# Reading a minibinder interface on a rhodanese domain

The binder covers a mixed surface of helices and loops, where exposed backbone and hydrophobic side chains lie among charged residues. This surface belongs to a rhodanese domain-containing protein from Prolixibacteraceae, and the binder is 63 residues long. The structures and outcomes here are all computational predictions, not laboratory measurements.

Target sequence: MVAAVKQEIDELDAEGFHEQYVEGLKSRKPGYILIDVRTEDEYRDGHIPGAYLVQRGVLESHIEKETVWEGFHNALPKKTDTIILYCRSGSRSALAAKSLNMLGYEHVYSLNGGWKAWHEAYPKLERF

Starting binder: GPLTPQQIINRESAYSLLEYMIQLHEEGIMTKEEIRDFVEENYNVPMADVKKEFLKRIEKLPQ

Backbone model:
């Protein structure tokens, strides 16, 4: 199931994601919305900096709720926004990406290798 | 009233992002001015208290 879904959705690797993330910060606004679809316990144990936590089980119902997106964005995601999803290793986020594509979001990416790949590539950038 | 669980999480996200930008500054990737400009542009009501705190922290960074 997951392997077939990964063939139907777009993915980013940790390095490509990191480049876009840094460029967004340097240009006064992020070029994407970063969503952690893991559990709250996983998020509090360590997360990609600046990620919004929207657990996989509630993503479709919560994506239109304004209070979910309070913070430096403070706006609902548009269908044309770049959305990057991640979980622990890429399975939950690949399924979530397909779900958002079906809802009409046009630029959805799953982070290949998830939190694990980020943590291995950028261990100094996660000390929170 | 007290913050909701989502509001608490979103503040944690803001703090982790500031720490990340500070680390990028330490590595020579982001300047103090770039961090200040990002915070000025992107944090508004209801995050005005966080914005004020962050700007104070940023001003203490070396150039």
């Amino acid at each position: 199931m997951v392997a077939a879904v990964k063939q139907e959705i777009d993915e980013l690797d940790a390095e490509g994601f990191h480049e876009q993330y840094v460029e967004g910060l340097k240009s006064r606004k992020p070029g994407y919305i970063l969503i952690d679809v893991r559990t709250e316990d996983e998020y509090r144990d360590g997360h990609i900096p600046g990620a919004y936590l929207v657990q996989r089980g509630v993503l479709e119902s919560h994506i239109e709720k304004e209070t979910v997106w309070e913070g430096f964005h403070n706006a609902l995601p548009k269908k044309t926004d770049t959305i990057i999803l991640y979980c622990r290793s890429g399975s939950r986020s690949a399924l979530a990406a397909k779900s958002l594509n079906m809802l009409g979001y046009e630029h959805v990416y799953s982070l290949n290798g998830g939190w694990k790949a980020w943590h291995e590539a950028y261990p100094k950038l996660e000390r929170f | 009233g007290p913050l909701t669980p989502q509001q608490i999480i979103n503040r944690e996200s803001a703090y982790s992002l500031l720490e990340y930008m500070i680390q990028l500054h330490e590595e020579g990737i982001m300047t103090k001015e770039e961090i200040r400009d990002f915070v000025e542009e992107n944090y508004n009501v209801p995050m005005a208290d966080v914005k004020k705190e962050f700007l104070k922290r940023i001003e203490k960074l070396p150039q």

Each round edits the parent sequence, meaning the best binder so far, and is judged against it. Edits always name binder residues.

## Round 1

Q: Ser16 hydrogen-bonds to target His47 and Gly50, Tyr20 to target His18, and Phe38 rests against target Leu25, Arg28, Pro30 and Phe72. What do Ser16Trp, Tyr20Arg and Phe38Val do together?

A: They are expected to reduce affinity greatly, so the parent stays. The hydrogen bonds at 16 and 20 disappear, and Val38 reaches only target Phe72. Lost polar and hydrophobic contacts could both contribute.

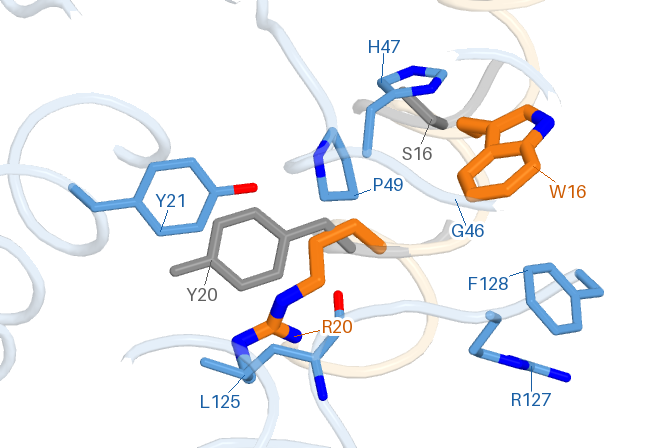
Tyr20Arg and Ser16Trp near target Tyr21, His47 and Pro49, with old side chains gray, new ones orange and target residues blue. Dashes in these pictures mark polar contacts in a single prediction; only those that persist from model to model count as bonds in the text.

## Round 2

Q: Ser16 lies against target His47, Pro49 and Phe128, while loop residue Asn44 has no lasting partner. How do Ser16Glu and Asn44Thr fare?

A: The pair is expected to enhance affinity and is carried forward. Glu16 forms a salt bridge with target Lys124, and Thr44 hydrogen-bonds to target Asn74 and the Gly71 backbone. Either new attachment could explain the gain.

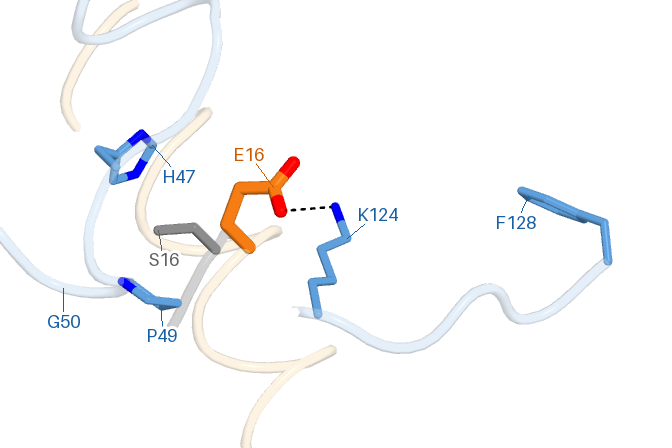
Ser16Glu beside target His47, Pro49 and Lys124.

## Round 3

Q: Gln6, early in the first helix, touches target Val68, and the backbone of loop residue Ile29 bonds to target Lys26. What follows from Gln6Glu and Ile29Glu?

A: Predicted affinity holds about steady, and the parent stays. Glu6 only grazes the target, while Glu29 keeps the hydrogen bond, plausibly because a backbone bond needs no particular side chain.

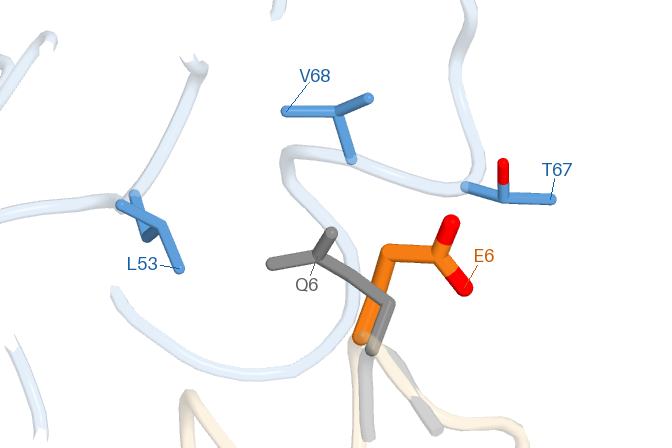
Gln6Glu near target Leu53, Thr67 and Val68.

## Round 4

Q: Gln6 meets target Val68, and Glu34, in the second helix, forms a salt bridge with target Lys26. What about Gln6Arg with Glu34Gln?

A: Little change in affinity is expected, so neither is kept. Arg6 bonds to the target's Leu53 backbone, and Gln34 touches Lys26 without pairing charges. That salt bridge may be dispensable, or the new bond may offset its loss.

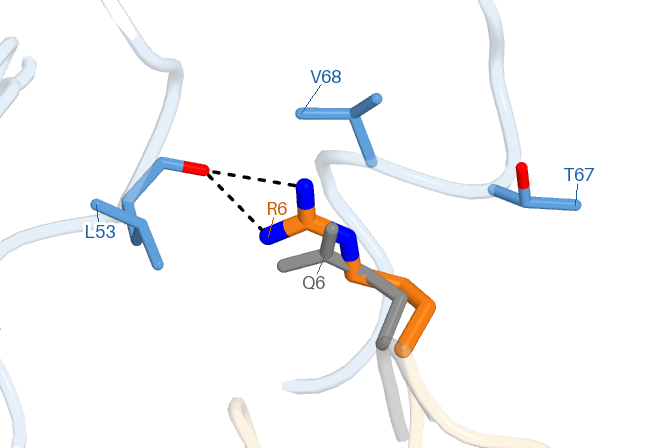
Gln6Arg near target Leu53, Thr67 and Val68.

## Round 5

Q: Glu16 pairs with target Lys124, and Tyr20 bonds to target His18 while touching Tyr21 and Pro49. What is the effect of Glu16Arg and Tyr20Leu?

A: Affinity is expected to stay similar, and the parent remains. Arg16 bonds to the backbone of target Arg44 and Phe128, while Leu20 contacts target Tyr21, Pro49, Leu125 and Phe128. The new contacts seem to compensate for those surrendered.

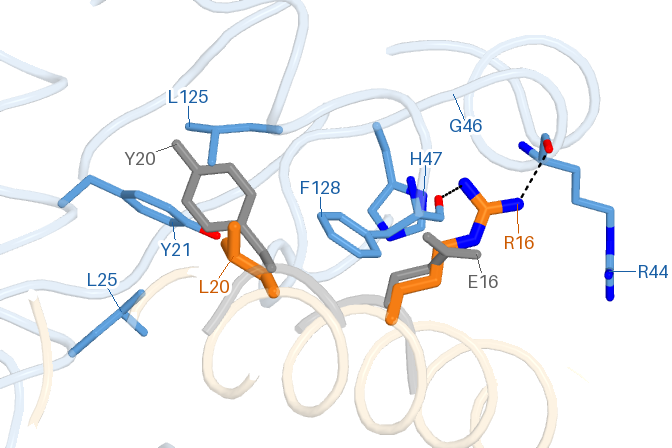
Tyr20Leu and Glu16Arg among target Tyr21, Arg44, Leu125 and Phe128.

## Round 6

Q: Ile29 bonds through its backbone to target Lys26, and Phe38 sits against target Leu25, Arg28 and Pro30. How do Ile29Tyr and Phe38Met compare?

A: A large reduction in affinity is expected, and both are dropped. Tyr29 loses the bond, and Met38 merely brushes the patch. Flexible methionine may be a poor substitute for a flat ring, though either edit could be responsible.

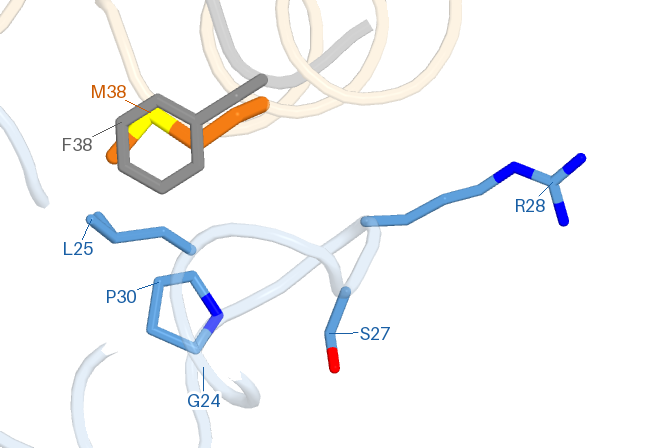
Phe38Met facing target Leu25, Arg28 and Pro30.

## Round 7

Q: Gln6 touches target Val68. Ser13 hydrogen-bonds to target Tyr43, His47 and the backbone of Gly50 and Ala51. What happens with Gln6Tyr and Ser13Lys?

A: These edits are expected to reduce affinity and are discarded. Tyr6 gains a bond to target His62, but Lys13 lies along target Gly50, Tyr52 and Phe72 without serine's hydrogen bonds. Lysine is probably too long for that close polar network.

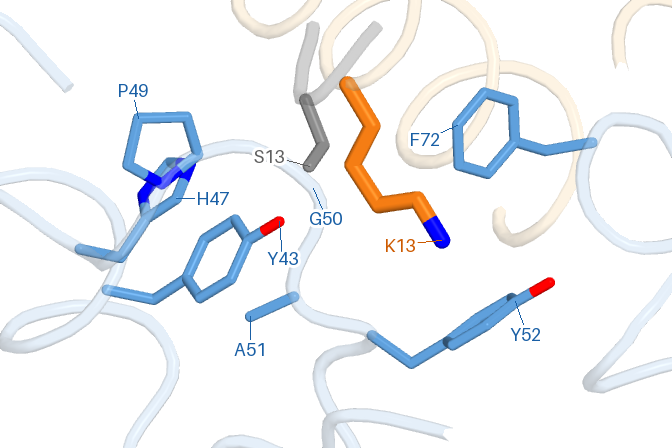
Ser13Lys beside target Tyr43, His47, Gly50 and Tyr52.

## Round 8

Q: Asp37 forms a salt bridge with target Arg28, and loop residue Pro46 skims target Glu70 and Gly71. What do Asp37Trp and Pro46Gln bring?

A: No real shift in affinity is expected, so the parent stands. Trp37 leans on target Arg28, and Gln46 meets target Glu70. An aromatic face against arginine may substitute for the charge pair.

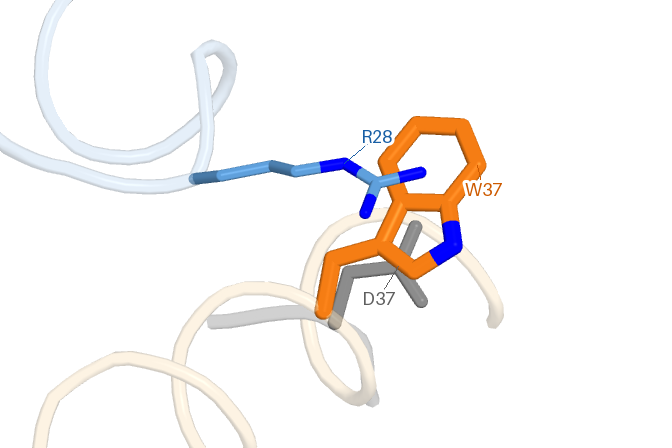
Asp37Trp next to target Arg28.

## Round 9

Q: Glu19 pairs with target Arg127, Tyr20 bonds to target His18, and Glu34 pairs with target Lys26. How do Glu19Asp, Tyr20Lys and Glu34Asn fare?

A: The trio leaves predicted affinity about level and is set aside. Asp19 keeps its salt bridge, Asn34 retains only a touch, and Lys20 lies against target Tyr21, Pro49 and Trp118. Lysine's hydrocarbon stretch may partly replace the ring.

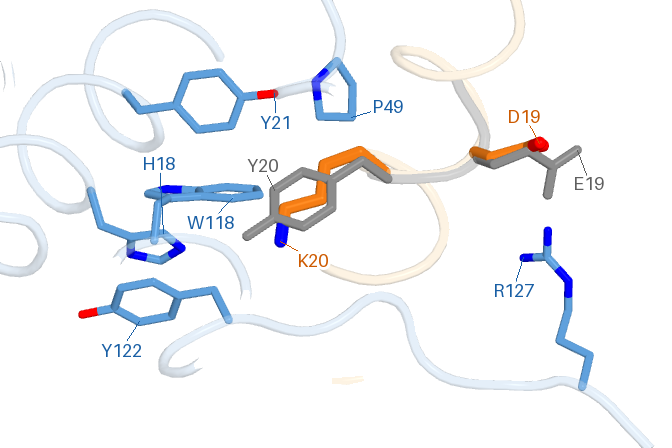
Tyr20Lys and Glu19Asp near target Tyr21, Trp118 and Arg127.

## Round 10

Q: Glu26, in the first helix, hardly reaches target Arg127, and loop residue Val45 grazes target Gly71 and Asn74. What comes of Glu26Asp and Val45Ala?

A: Expected affinity is essentially unchanged, and the parent is retained. Asp26 makes a salt bridge with target Arg127, while Ala45 has no stable partner. An exposed charge pair may add little because water competes for both charges.

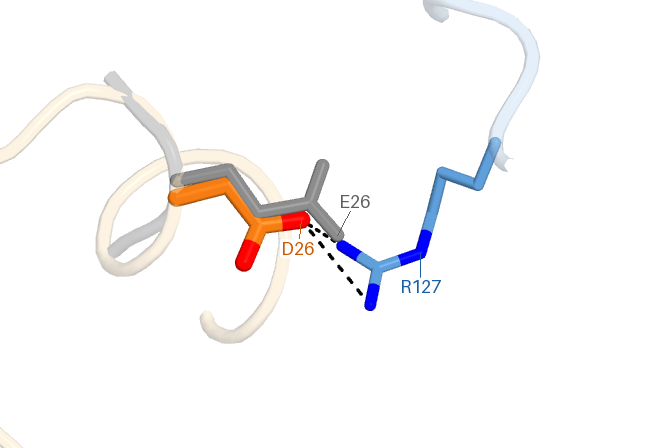
Glu26Asp next to target Arg127.

## Round 11

Q: Glu34 pairs with target Lys26, and Pro46 lightly touches target Glu70 and Gly71. What is the result of Glu34Tyr and Pro46Ile?

A: They are expected to reduce affinity sharply and are dropped. The model cannot place this binder reliably, so contacts offer no explanation. Losing the charge or the proline seems insufficient, since earlier replacements at both positions are tolerated.

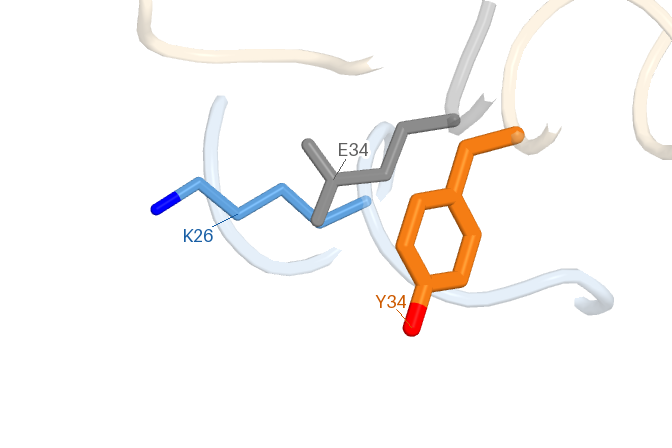
Glu34Tyr with target Lys26.

## Round 12

Q: Binder Tyr20 touches target Tyr21 and Pro49, Phe38 covers target Leu25 and Pro30, and binder Tyr43 meets target Phe72. What about Tyr20Met, Phe38Val and Tyr43Val?

A: Affinity is expected to fall steeply, leaving the parent in place. No dependable binding arrangement emerges. Removing these rings together may strip away too much hydrophobic surface, but their shares cannot be separated.

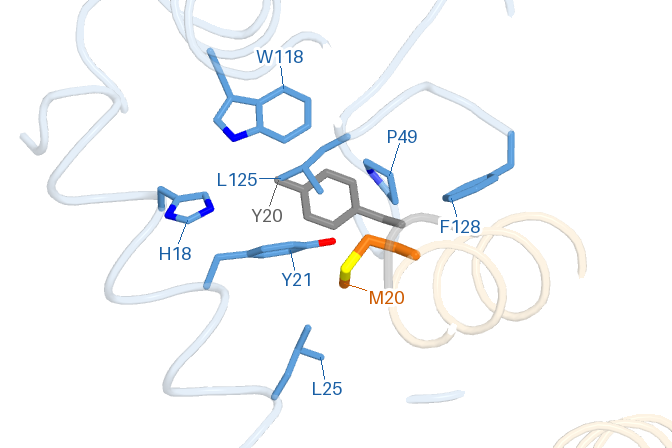
Tyr20Met with target His18, Tyr21 and Pro49.

## Round 13

Q: Gln6 touches target Val68, Glu16 pairs with target Lys124, and Phe38 contacts target Leu25, Arg28 and Pro30. How do Gln6His, Glu16Tyr and Phe38Ile perform?

A: This set is expected to reduce affinity substantially and is not kept. His6 preserves its contact, Tyr16 trades the salt bridge for a bond to the target's His47 backbone, and Ile38 misses target Pro30. Ring loss at 38 is a recurring suspect, though never tested alone.

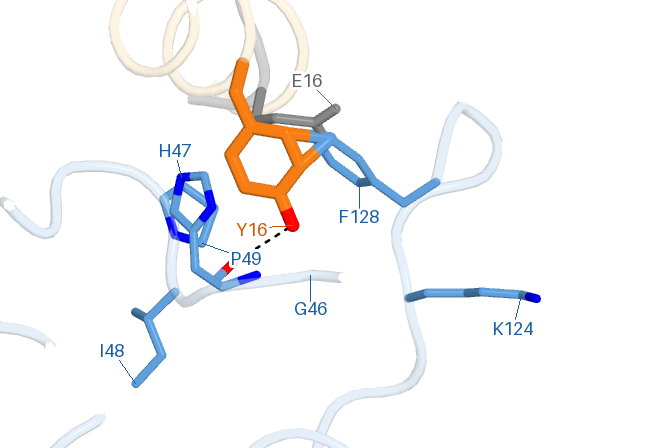
Glu16Tyr among target His47, Pro49, Lys124 and Phe128.

## Round 14

Q: Ser13 bonds to target Tyr43, His47, Gly50 and Ala51, and Glu19 pairs with target Arg127. What do Ser13Asn and Glu19Gly do?

A: Together they are expected to enhance affinity, and both join the parent sequence. Asn13 keeps the hydrogen bonds and also nestles against target Tyr43 and Gly50. Gly19 gives up the salt bridge, while binder Tyr20 gains contact with target Lys124 and binder Gln23 bonds to the target's Pro123 backbone. A snugger fit at either site may account for the gain.

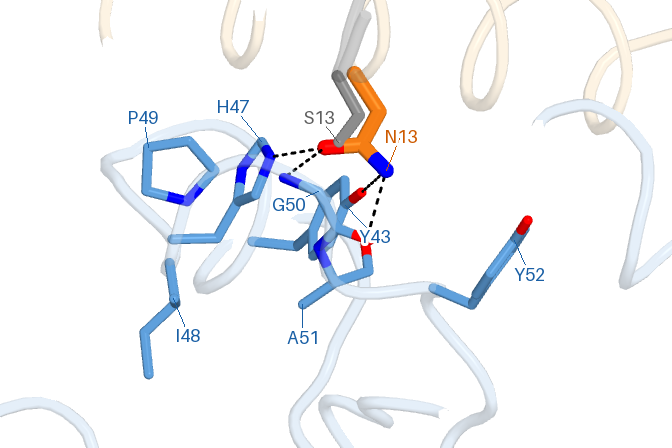
Ser13Asn among target Tyr43, His47, Gly50 and Ala51.

## Round 15

Q: Leu17, midway along the first helix, contacts target Leu25, Pro49, Gly50 and Phe72, and Tyr20 bonds to target His18. What follows from Leu17Ala and Tyr20Phe?

A: The expected reduction in affinity is large, so the parent stays. Ala17 reaches only target Pro49. Phe20 loses the hydrogen bond but makes broad hydrophobic contact. Since leucine and lysine at 20 also lack that bond and are tolerated, a gap at 17 is the likelier cause.

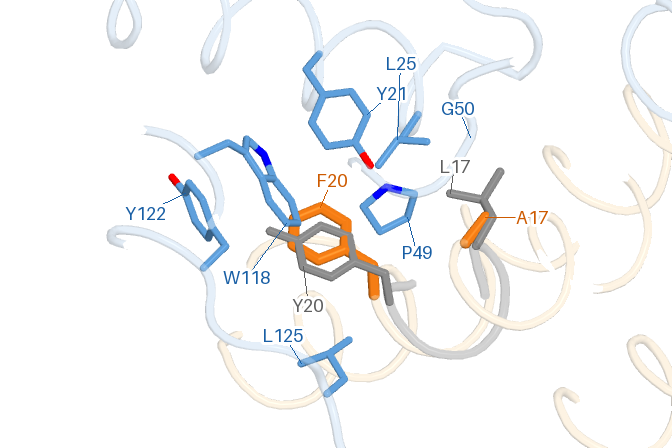
Tyr20Phe and Leu17Ala among target Tyr21, Leu25, Pro49 and Trp118.

## Round 16

Q: Binder Leu17, Phe38 and Tyr43 all touch target Phe72, and the first two also meet target Leu25. How do Leu17Ile, Phe38Tyr and Tyr43Phe fare?

A: Affinity is expected to remain comparable, and the parent is unchanged. Ile17 and Tyr38 keep target Leu25 but lose Phe72, which binder Phe43 still touches. Preserving hydrophobic bulk and aromatic rings probably makes these edits tolerable.

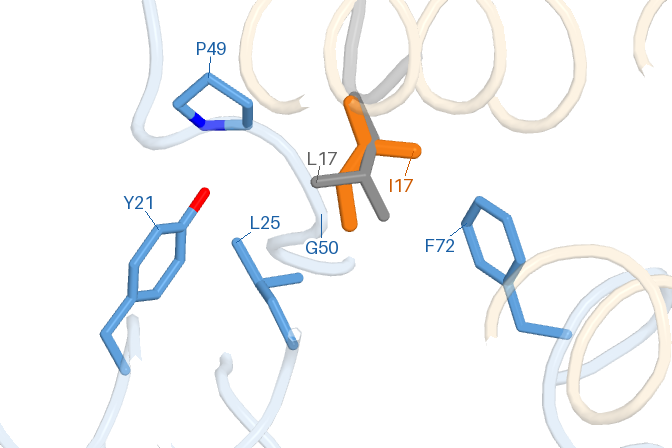
Leu17Ile among target Leu25, Pro49, Gly50 and Phe72.

## Round 17

Q: Leu24 brushes target Val22 and Leu25, and Glu41, in the second helix, rests on target Arg28. What is the effect of Leu24Arg and Glu41Gln?

A: Reduced affinity is expected, and both are dropped. Arg24 grazes target Leu125, Gln41 still touches target Arg28, and binder Glu16 loses its salt bridge. Direct contacts explain little, though added positive charge may suit this lysine- and arginine-rich region poorly.

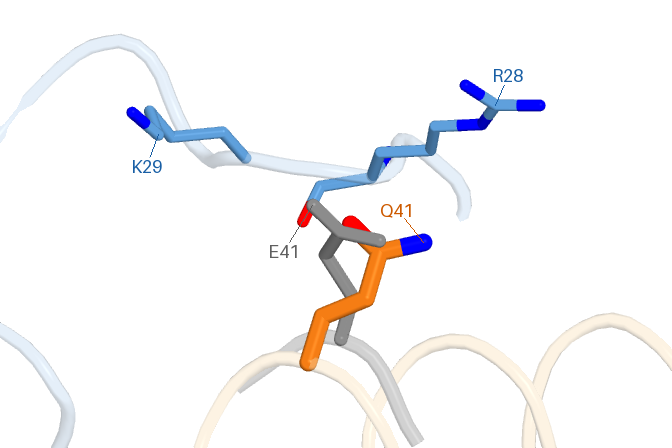
Glu41Gln beside target Arg28 and Lys29.

## Round 18

Q: Glu26 now pairs with target Arg127, binder Tyr43 touches target Gly71 and Phe72, and Pro46 skims target Glu70 and Asn74. What do Glu26Asp, Tyr43Phe and Pro46Ala do?

A: The combination is expected to enhance affinity and is carried forward. Asp26 keeps the salt bridge and adds contact with target Phe128, Phe43 stays on target Phe72, and Ala46 remains peripheral. Binder Thr44 regains a bond to the target's Gly71 backbone, perhaps because the loop settles differently. The first two edits also appear in earlier neutral rounds, but the changed context prevents crediting Pro46Ala alone.

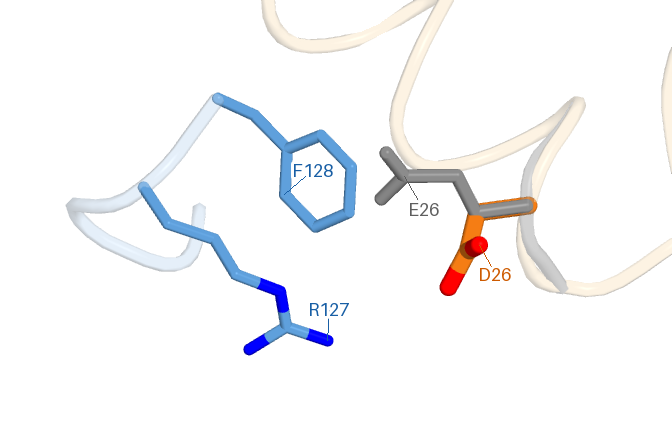
Glu26Asp beside target Arg127 and Phe128.

## What the target favors

The best design carries Ser13Asn, Ser16Glu, Glu19Gly, Glu26Asp, Tyr43Phe, Asn44Thr and Pro46Ala. Its interface is confidently modelled, and its predicted affinity is far above that of the starting binder.

Final binder: GPLTPQQIINRENAYELLGYMIQLHDEGIMTKEEIRDFVEENFTVAMADVKKEFLKRIEKLPQ

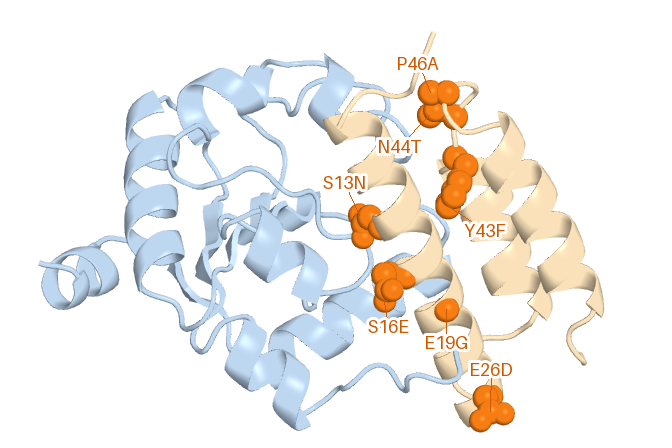
The final complex, with the target pale blue, the binder pale orange and side chains that differ from the start as orange spheres.

The predictions favor hydrophobic cover over target Leu25, Pro30, Pro49 and Phe72: leucine or isoleucine at binder position 17, and aromatic rings at 38 and 43. They also favor a compact polar side chain at 13, such as asparagine, bonding to target Tyr43, His47 and the Gly50–Ala51 backbone. Threonine at binder position 44 ties the loop to target Gly71.

Acidic residues at binder positions 16 and 26 suit target Lys124 and Arg127, although individual salt bridges often appear replaceable. Binder positions 6 and 20 accept some variety.

The predictions argue against non-aromatic residues at 38, alanine at 17 and lysine at 13. They also disfavor Glu34Tyr with Pro46Ile, and Leu24Arg with Glu41Gln. Because edits always come in groups, each single-position preference remains an inference.